# Reading a minibinder interface on the ribonuclease P protein

The target is the ribonuclease P protein component from Alphaproteobacteria: MSGRPALATLTKRADFVAASRAGRAGTPGFLLQARKRRETEADPTLVRVGFTCSKKVGNAVARNRAKRRLREAARTVLPEAGRPGWDYVLVGRAGATADRPYELLLGDLRRAVETVHAPKAPAP

The starting design is a 64-residue minibinder: PGPDELDDKDEEIFEEYADTVGESQRLRALLAAQPGSRVLREQWEAADRRIQAYDDELARRDAQ

Co-folded model of the target and the binder:
Amino acid sequence: MSGRPALATLTKRADFVAASRAGRAGTPGFLLQARKRRETEADPTLVRVGFTCSKKVGNAVARNRAKRRLREAARTVLPEAGRPGWDYVLVGRAGATADRPYELLLGDLRRAVETVHAPKAPAP
Amino acid sequence: PGPDELDDKDEEIFEEYADTVGESQRLRALLAAQPGSRVLREQWEAADRRIQAYDDELARRDAQ
């Protein structure tokens, strides 16, 4: 099979915190955070992705569904749109992530990735 | 979760942060359409202060 960049999962708290202080793009379905890794932090060819959803997203079923939906969206979009050497975090949002039509979540993620990699827009 | 993993409090902070970023982006768009609005600017600045407070809280939790 032709290779896409390998997609790995973030598990370390420090990596999530580092991503939270970097670039971000809000969407109706979730918040995207994106951070360029230092050359020494991991295989520079990897795209890594993490997911968070608090209990405020809903009950355990809704929370698990939200995380699954974000994980599937990331597995669809980031091999093509993500940049090697970058960490991405998708943060679920109450009332939105679990219920938004999946195709709209995919579109959200594609646009969010474009936004975090675009030249910085002027502040209002 | 293990000591190196996010806990429930971390995920609460991240969700509140995400909600506030969404509100900040909505207010920024409204301000772009009405750049002289004092009310919108004050609301946007309040959201920005809340975002800064979440950054500070995450830093405090890292230091512990």
């Amino acid at each position: 099979m032709s290779g896409r960049p390998a997609l790995a999962t973030l598990t370390k708290r420090a990596d999530f915190v580092a991503a939270s202080r970097a670039g971000r793009a809000g969407t109706p379905g979730f918040l995207l955070q994106a951070r360029k890794r230092r050359e020494t932090e991991a295989d520079p060819t990897l795209v890594r992705v993490g997911f968070t959803c608090s209990k405020k997203v809903g009950n355990a079923v809704a929370r698990n569904r939200a995380k699954r939906r974000l994980r599937e969206a990331a597995r669809t979009v980031l091999p093509e749109a993500g940049r090697p050497g970058w960490d991405y975090v998708l943060v679920g949002r109450a009332g939105a992530t679990a219920d938004r039509p999946y195709e709209l979540l995919l579109g959200d993620l594609r646009r969010a990735v474009e936004t975090v990699h675009a030249p910085k827009a002027p502040a209002p | 979760p293990g000591p190196d993993e996010l806990d429930d409090k971390d995920e609460e902070i991240f969700e509140e942060y995400a909600d506030t970023v969404g509100e900040s982006q909505r207010l920024r768009a409204l301000l772009a359409a009405q750049p002289g609005s004092r009310v919108l600017r004050e609301q946007w600045e309040a959201a920005d202060r809340r975002i800064q407070a979440y950054d500070d809280e995450l830093a405090r939790r890292d230091a512990q």

The site combines nonpolar target residues, including F16, V17, L31 and V91, with basic ones such as R13, R24, K56, R63 and R93. The binder meets it with an N-terminal loop and two helices.

All structures and changes in binding here are computed, and none has been confirmed by measurement. Each variant is built on the best design so far, the incumbent, and compared with it. Replacements are always in the binder.

## 1. Y17I/D48E

Binder Y17, in helix 1, rests on target S20 and hydrogen-bonds to its backbone. D48, in helix 2, has no stable target contact. Will Y17I/D48E let the binder engage the target more strongly?

Yes, far more strongly in the prediction, and this becomes the incumbent. I17 only grazes target R24 and L31, and E48 finds no partner, but binder F14 gains packing against target Q33 and V91. Removing the bulky tyrosine may let helix 1 settle better, though neither replacement is tested alone.

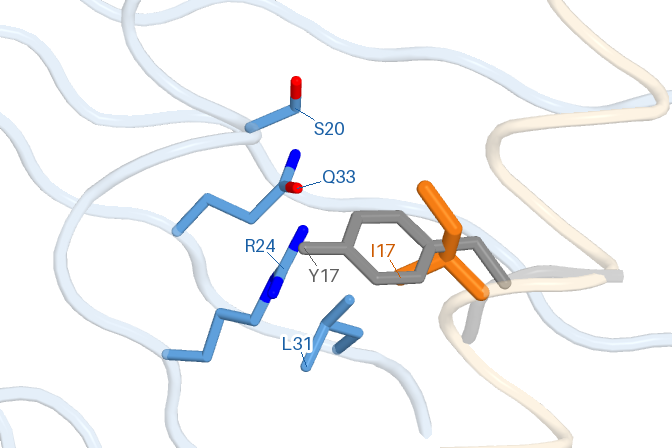
Y17I, with the old side chain in gray, the new one in orange, and target S20, R24, L31 and Q33 in blue. Each close-up shows one of several predicted models, with close polar atoms joined by dashes; only those that persist from model to model count as bonds in the text.

## 2. D55K

Binder D55, in helix 2, forms a salt bridge with target R24. How does D55K rate as a modification?

Beneficial, the prediction says, and it is carried forward. Although close to the positive target R24, the lysine lies against S20 and makes a backbone hydrogen bond with R21. Target R24 now pairs with binder E48 and touches binder V21, so the gain may come from adding packing while that arginine changes partners.

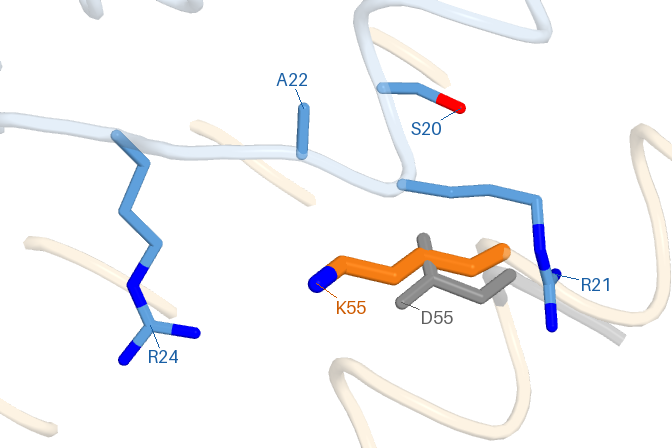
D55K beside target S20, R21, A22 and R24.

## 3. E16L

In helix 1, binder E16 makes a salt bridge with target K56. Does binding drop with E16L?

No, predicted binding holds steady, and the incumbent stays. The leucine makes no lasting target contact, which suggests the bridge is dispensable.

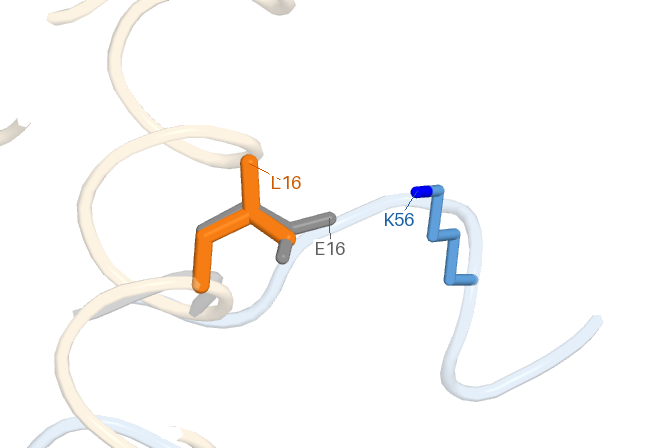
E16L beside target K56.

## 4. E12T

Binder E12, in helix 1, only brushes target S54. Does the E12T variant bind more tightly than the incumbent?

No, computed binding is essentially unchanged, so the variant is set aside. Threonine brushes the same serine, and probably neither side chain contributes much.

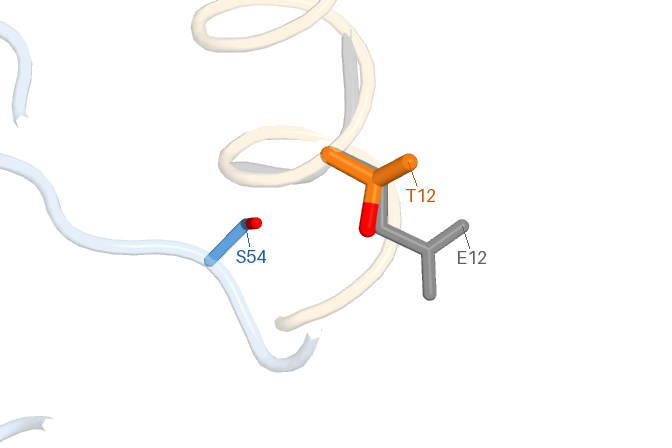
E12T next to target S54.

## 5. E11A

Binder E11, in helix 1, lies against target T52, C53 and S54 and forms salt bridges with R63 and K67. Does E11A weaken the interaction?

No, the modelled interaction is essentially unaffected, and the incumbent stands. Alanine keeps only the packing on target S54. The contacts do not explain why losing so much costs so little.

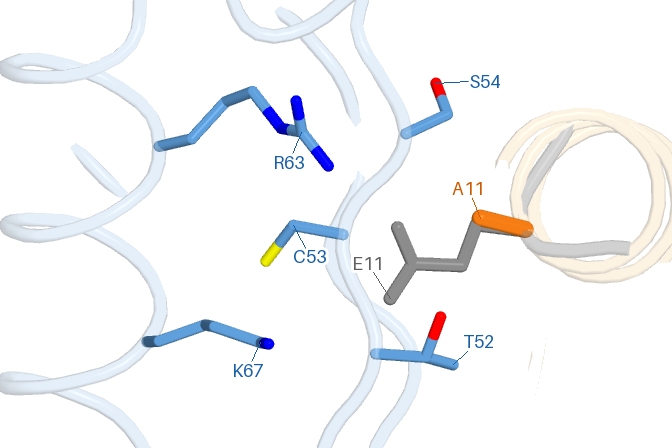
E11A among target T52, C53, S54, R63 and K67.

## 6. E12R/A59L

Binder E12 grazes target S54, while A59, in helix 2, lightly touches target V17 and R21. Does E12R/A59L show enhanced affinity over the incumbent?

No, predicted affinity is greatly diminished, and the pair is dropped. R12 sits near the like charge of target K55, and L59 presses on target A14 and V17. The binder shifts, and its E15 loses contact with target R93 and A94. Repulsion, crowding or both could be responsible.

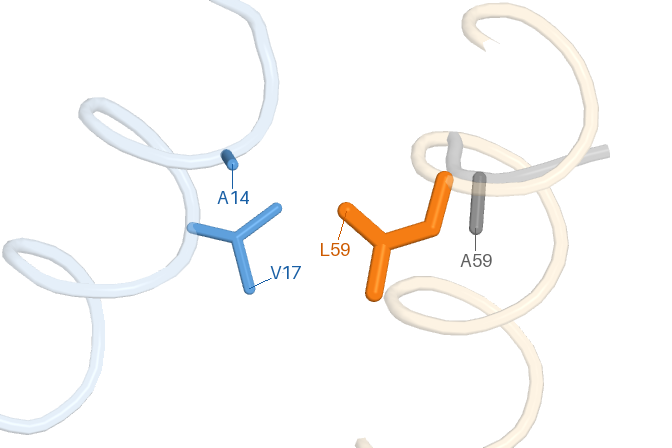
A59L near target A14 and V17, with the old binder overlaid on the new pose.

## 7. D4L/R41K

Binder D4, in the loop, shares a backbone-to-backbone hydrogen bond with target R13. R41, in helix 2, has no regular target partner. Will D4L/R41K make the binder engage more strongly?

No, it is predicted to engage about as strongly, and neither replacement is kept. L4 leans on target F16, while K41 remains unengaged. The loop may simply trade one modest contact for another.

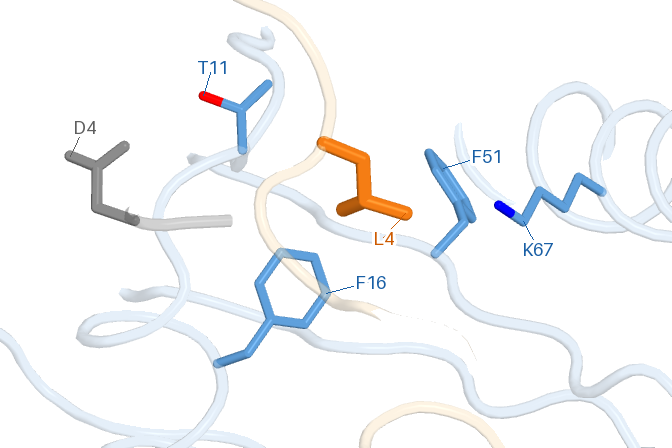
D4L with target T11, F16, F51 and K67, the old binder superimposed on the new pose.

## 8. F14H/D62A

Binder F14, in helix 1, nestles among target F16, S20, Q33, T52 and V91. D62, in helix 2, forms a salt bridge with target R13. How does F14H/D62A rate?

Most likely neutral, by the computation, so the incumbent remains. H14 retains packing only on target F16 and T52. Target R13 rests against A62 and picks up bonds to binder P3, E5 and D7. Gains around the loop could be offsetting losses elsewhere, but this pair cannot separate them.

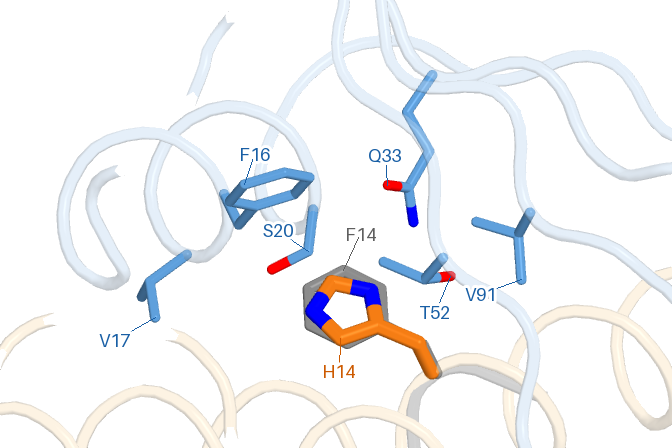
F14H among target F16, V17, S20, Q33, T52 and V91.

## 9. R28Y

Binder R28, in helix 1, makes no consistent target contact in the incumbent. Does binding drop with R28Y?

No, it holds steady in the model, and R28 is retained. The tyrosine reaches target P124, the last residue of the chain shown. Chain ends are often mobile, which may make this a poor anchor.

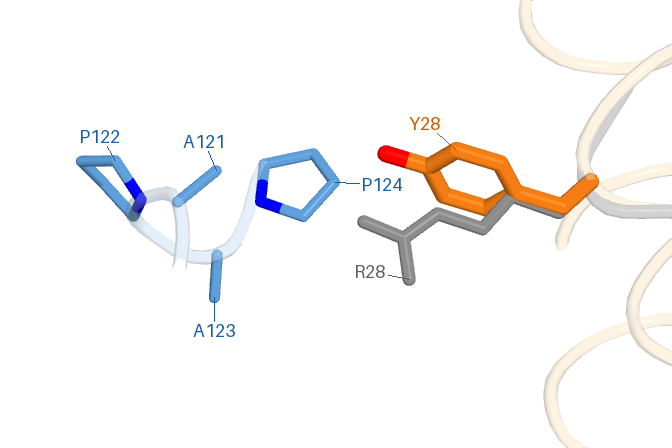
R28Y alongside target A121, P122, A123 and P124.

## 10. E5F/L6E

In the binder's loop, E5 skims target T11 and R13, and L6 packs against target R13 and F16. Does E5F/L6E bind more tightly than the incumbent?

No, predicted binding is weaker, and the variant is discarded. F5 takes over the packing on target R13 and F16, but E6 holds nothing, and binder D4 loses its backbone bond to target R13. Moving the nonpolar side chain one position along may disturb the loop's fit, though either replacement could be to blame.

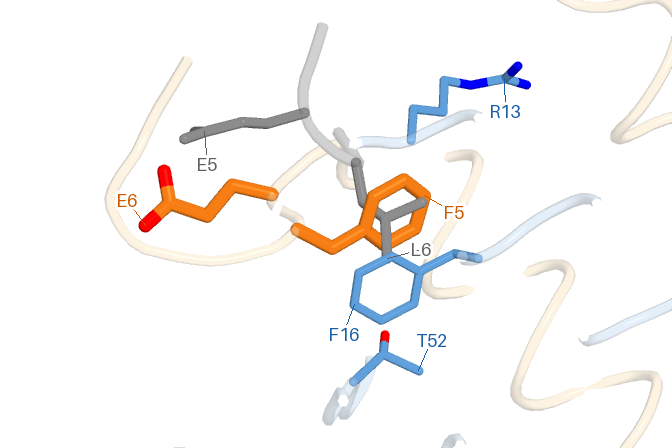
E5F/L6E near target R13, F16 and T52, with the old binder overlaid on the new pose.

## 11. F14H

Binder F14, which contacts target F16, S20, Q33, T52 and V91, now changes alone. Does F14H weaken the interaction?

No, the computed interaction is essentially unaffected, and phenylalanine stays. Histidine packs only against target F16, while binder P3 and E5 gain backbone hydrogen bonds to target R13, perhaps in compensation. Those loop bonds, also seen in variant 8, evidently do not require D62A.

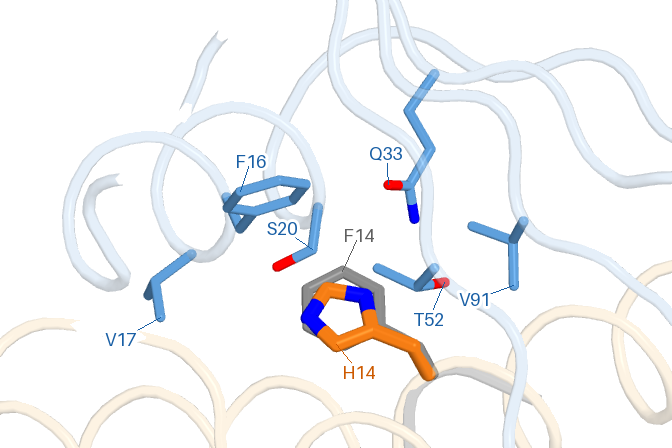
F14H with target F16, V17, S20, Q33, T52 and V91.

## 12. E11D/R28A

Binder E11 touches target T52, C53 and S54 and pairs with R63 and K67, whereas binder R28 has no settled partner. Does E11D/R28A show enhanced affinity?

No, predicted affinity is comparable, and the incumbent holds. The shorter D11 hydrogen-bonds to target T52 and keeps C53, S54 and R63, but lets go of K67. A28 just grazes target P124. As with E11A, position 11 appears tolerant.

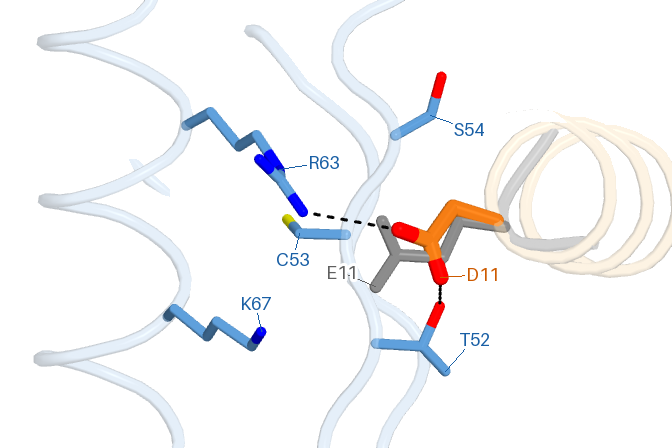
E11D among target T52, C53, S54, R63 and K67.

## 13. V21L/E48W

Binder V21, in helix 1, sits against target R24 and L31, and binder E48 forms a salt bridge with that same arginine. Will V21L/E48W let the binder engage more strongly?

No, less strongly according to the prediction, so both are rejected. L21 keeps target R24 but loses L31, and W48 makes no durable contact. The missing bridge, a poorer fit for leucine, or both may account for the decline.

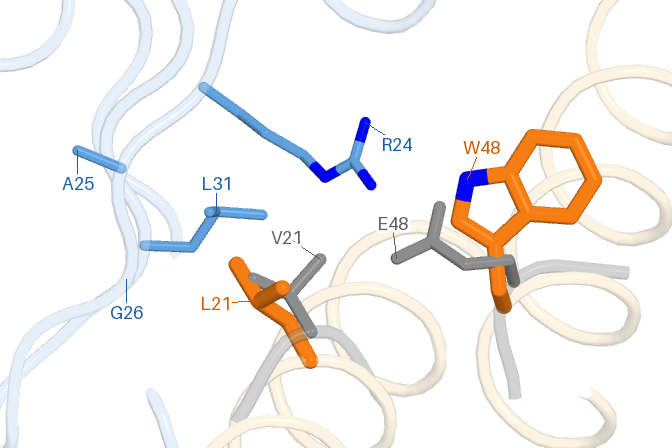
V21L/E48W beside target R24, A25, G26 and L31.

## 14. F14Y/R41Y

Binder F14 occupies the patch around target F16, Q33 and V91, while binder R41 has no firm hold on the target. How does F14Y/R41Y rate?

Most likely neutral, as modelled, and it is not adopted. Y14 hydrogen-bonds to the backbone of target F16 and V17 and keeps most of the ring's packing, while Y41 brushes target P124. Lost packing on target Q33, and between binder L58 and target V17, may cancel the gains.

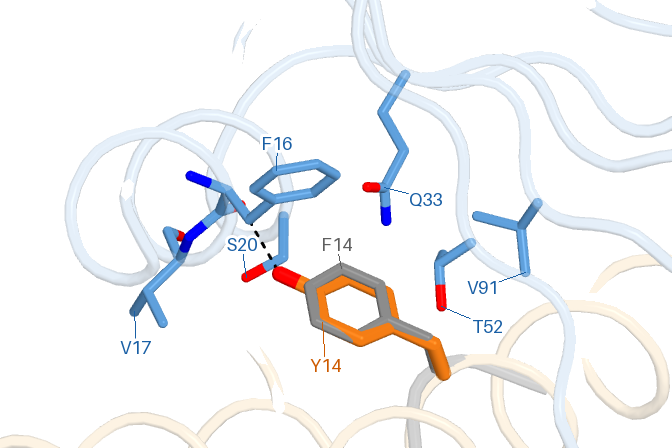
F14Y among target F16, V17, S20, Q33, T52 and V91.

## 15. D19A/L31V

In helix 1, binder D19 forms a salt bridge with target R93, and binder L31 has no persistent target contact. Does binding drop with D19A/L31V?

No, it is expected to hold steady, and the incumbent is unchanged. A19 scarcely reaches target R93, and V31 stays unengaged. This bridge too seems expendable, perhaps because water competes well for the charges.

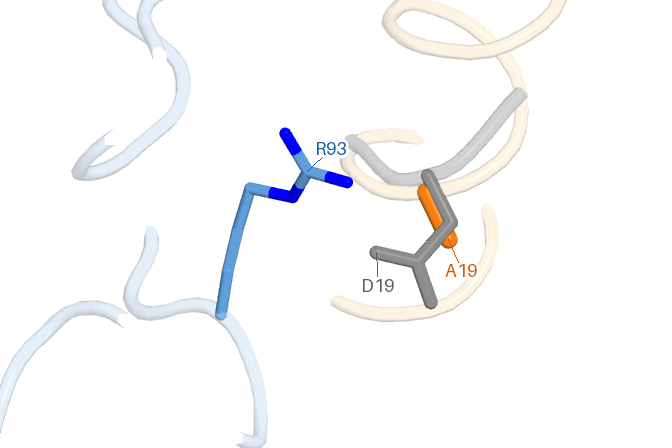
D19A next to target R93.

## 16. D62A

Binder D62, near the end of helix 2, pairs with the charge of target R13. Does D62A alone bind more tightly than the incumbent?

Yes, it is predicted to bind more tightly, and it becomes the incumbent. Alanine packs against target R13, which gains a salt bridge with binder D7 and a hydrogen bond with the backbone of binder E5. Removing the aspartate may free the arginine to engage the loop. The same replacement brings no gain alongside F14H in variant 8, so its benefit seems to depend on position 14.

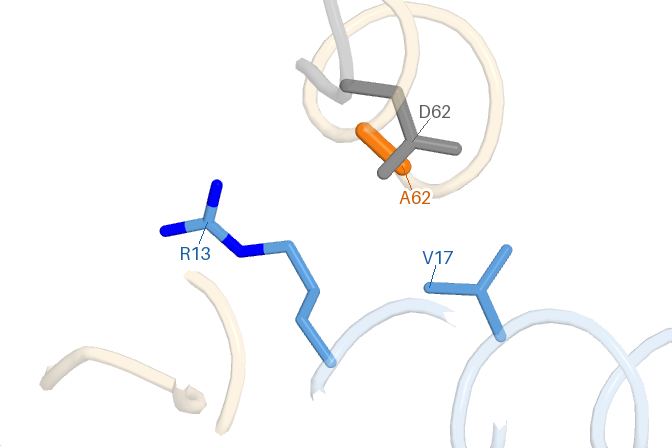
D62A beside target R13 and V17.

## 17. F14A/K55I

Binder F14 contacts target F16, S20, Q33, T52 and V91. Binder K55 rests on target S20, makes a backbone hydrogen bond with R21 and lies near R24. Does F14A/K55I weaken the interaction?

No, the predicted interaction is essentially unaffected, and the incumbent stays. Binder A14 only skims target T52 and V91, while I55 packs against target S20 and R21. Relief of the repulsion with target R24 might balance the lost ring, or both replacements might matter little.

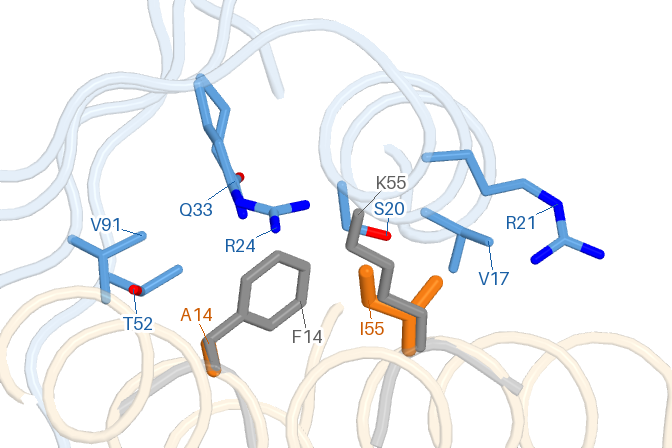
F14A/K55I with target V17, S20, R21, R24, Q33, T52 and V91.

## 18. F14L

The ring of binder F14 spans target F16, S20, Q33, T52 and V91. Does F14L show enhanced affinity over the incumbent?

No, computed affinity is comparable, and F14 is kept. Leucine holds on to only target T52 and V91, suggesting that a smaller nonpolar side chain is enough here.

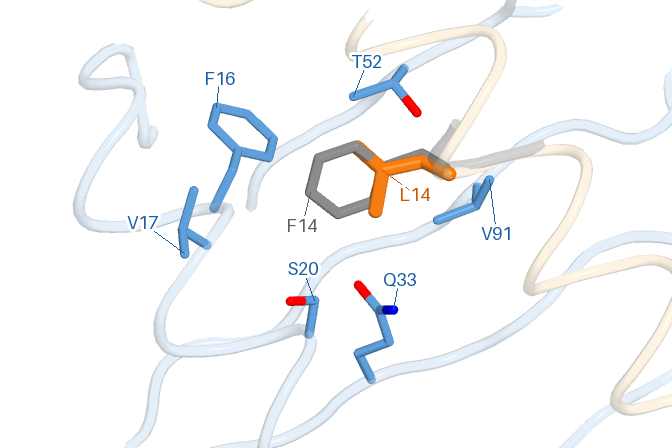
F14L among target F16, V17, S20, Q33, T52 and V91.

## 19. F14Y

Binder F14 sits on the same patch around target F16, Q33 and V91, now in an incumbent carrying A62. Will F14Y alone let the binder engage more strongly?

No, it is predicted to engage less strongly, and it is not kept. Tyrosine again bonds to the backbone of target F16 and V17 and gives up Q33. Binder L58 loses target V17, and binder K55 loses its bond to target R21. The hydroxyl may unsettle helix 2, but any such cost depends on context, since variant 14, with D62 and Y41, comes out neutral.

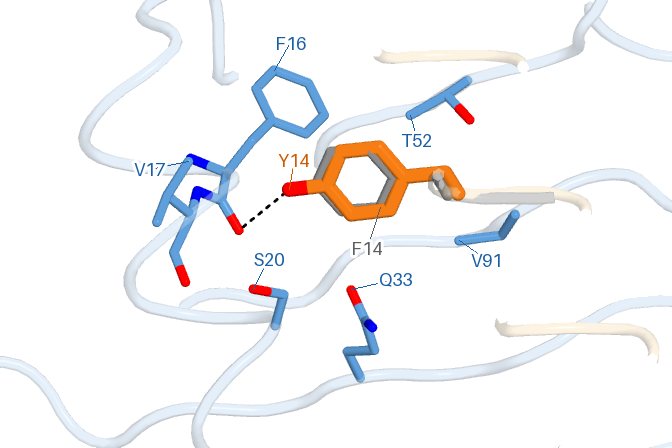
F14Y surrounded by target F16, V17, S20, Q33, T52 and V91.

## The resulting design

The best design overall is variant 16, which carries Y17I/D48E/D55K/D62A and is predicted to bind far better than the start: PGPDELDDKDEEIFEEIADTVGESQRLRALLAAQPGSRVLREQWEAAERRIQAYKDELARRAAQ

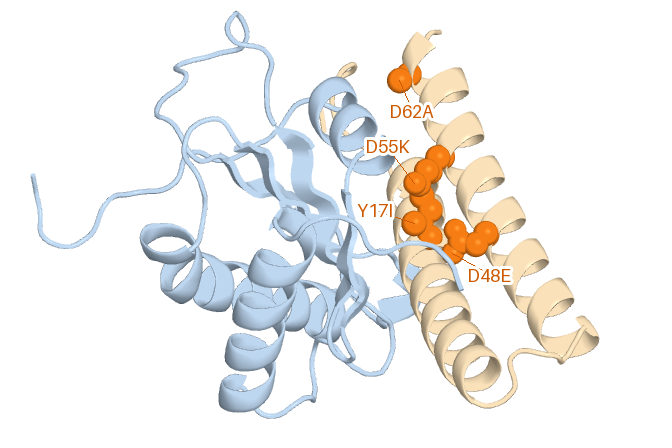
The whole final complex, with the target in pale blue, the binder in pale orange, and side chains that differ from the start as orange spheres.

## What this target wants from a binder

The predictions favor a helix 1 that lays nonpolar side chains, binder F14, A18 and V21, across target F16, L31 and V91. Isoleucine is preferred to tyrosine at binder position 17, at least together with E48. Position 14 accepts leucine or histidine where tested, though nothing tried beats phenylalanine.

Around the target's arginines, placement appears to matter more than opposite charge. The favored arrangement gives target R24 a glutamate at binder position 48, with a side chain at 55 that can pack against target S20, such as lysine. Target R13 is best served by alanine at binder position 62 and a loop that keeps L6 and D7. The salt bridges from binder E11, E16 and D19 can each be given up with little predicted change.

The predictions disfavor aspartate at binder positions 55 and 62, and tyrosine at 14 in the final design. They also argue against E5F/L6E, V21L/E48W and especially E12R/A59L, which puts a positive charge near target K55 and extra bulk against target V17. Within those pairs, the share of each replacement remains unresolved.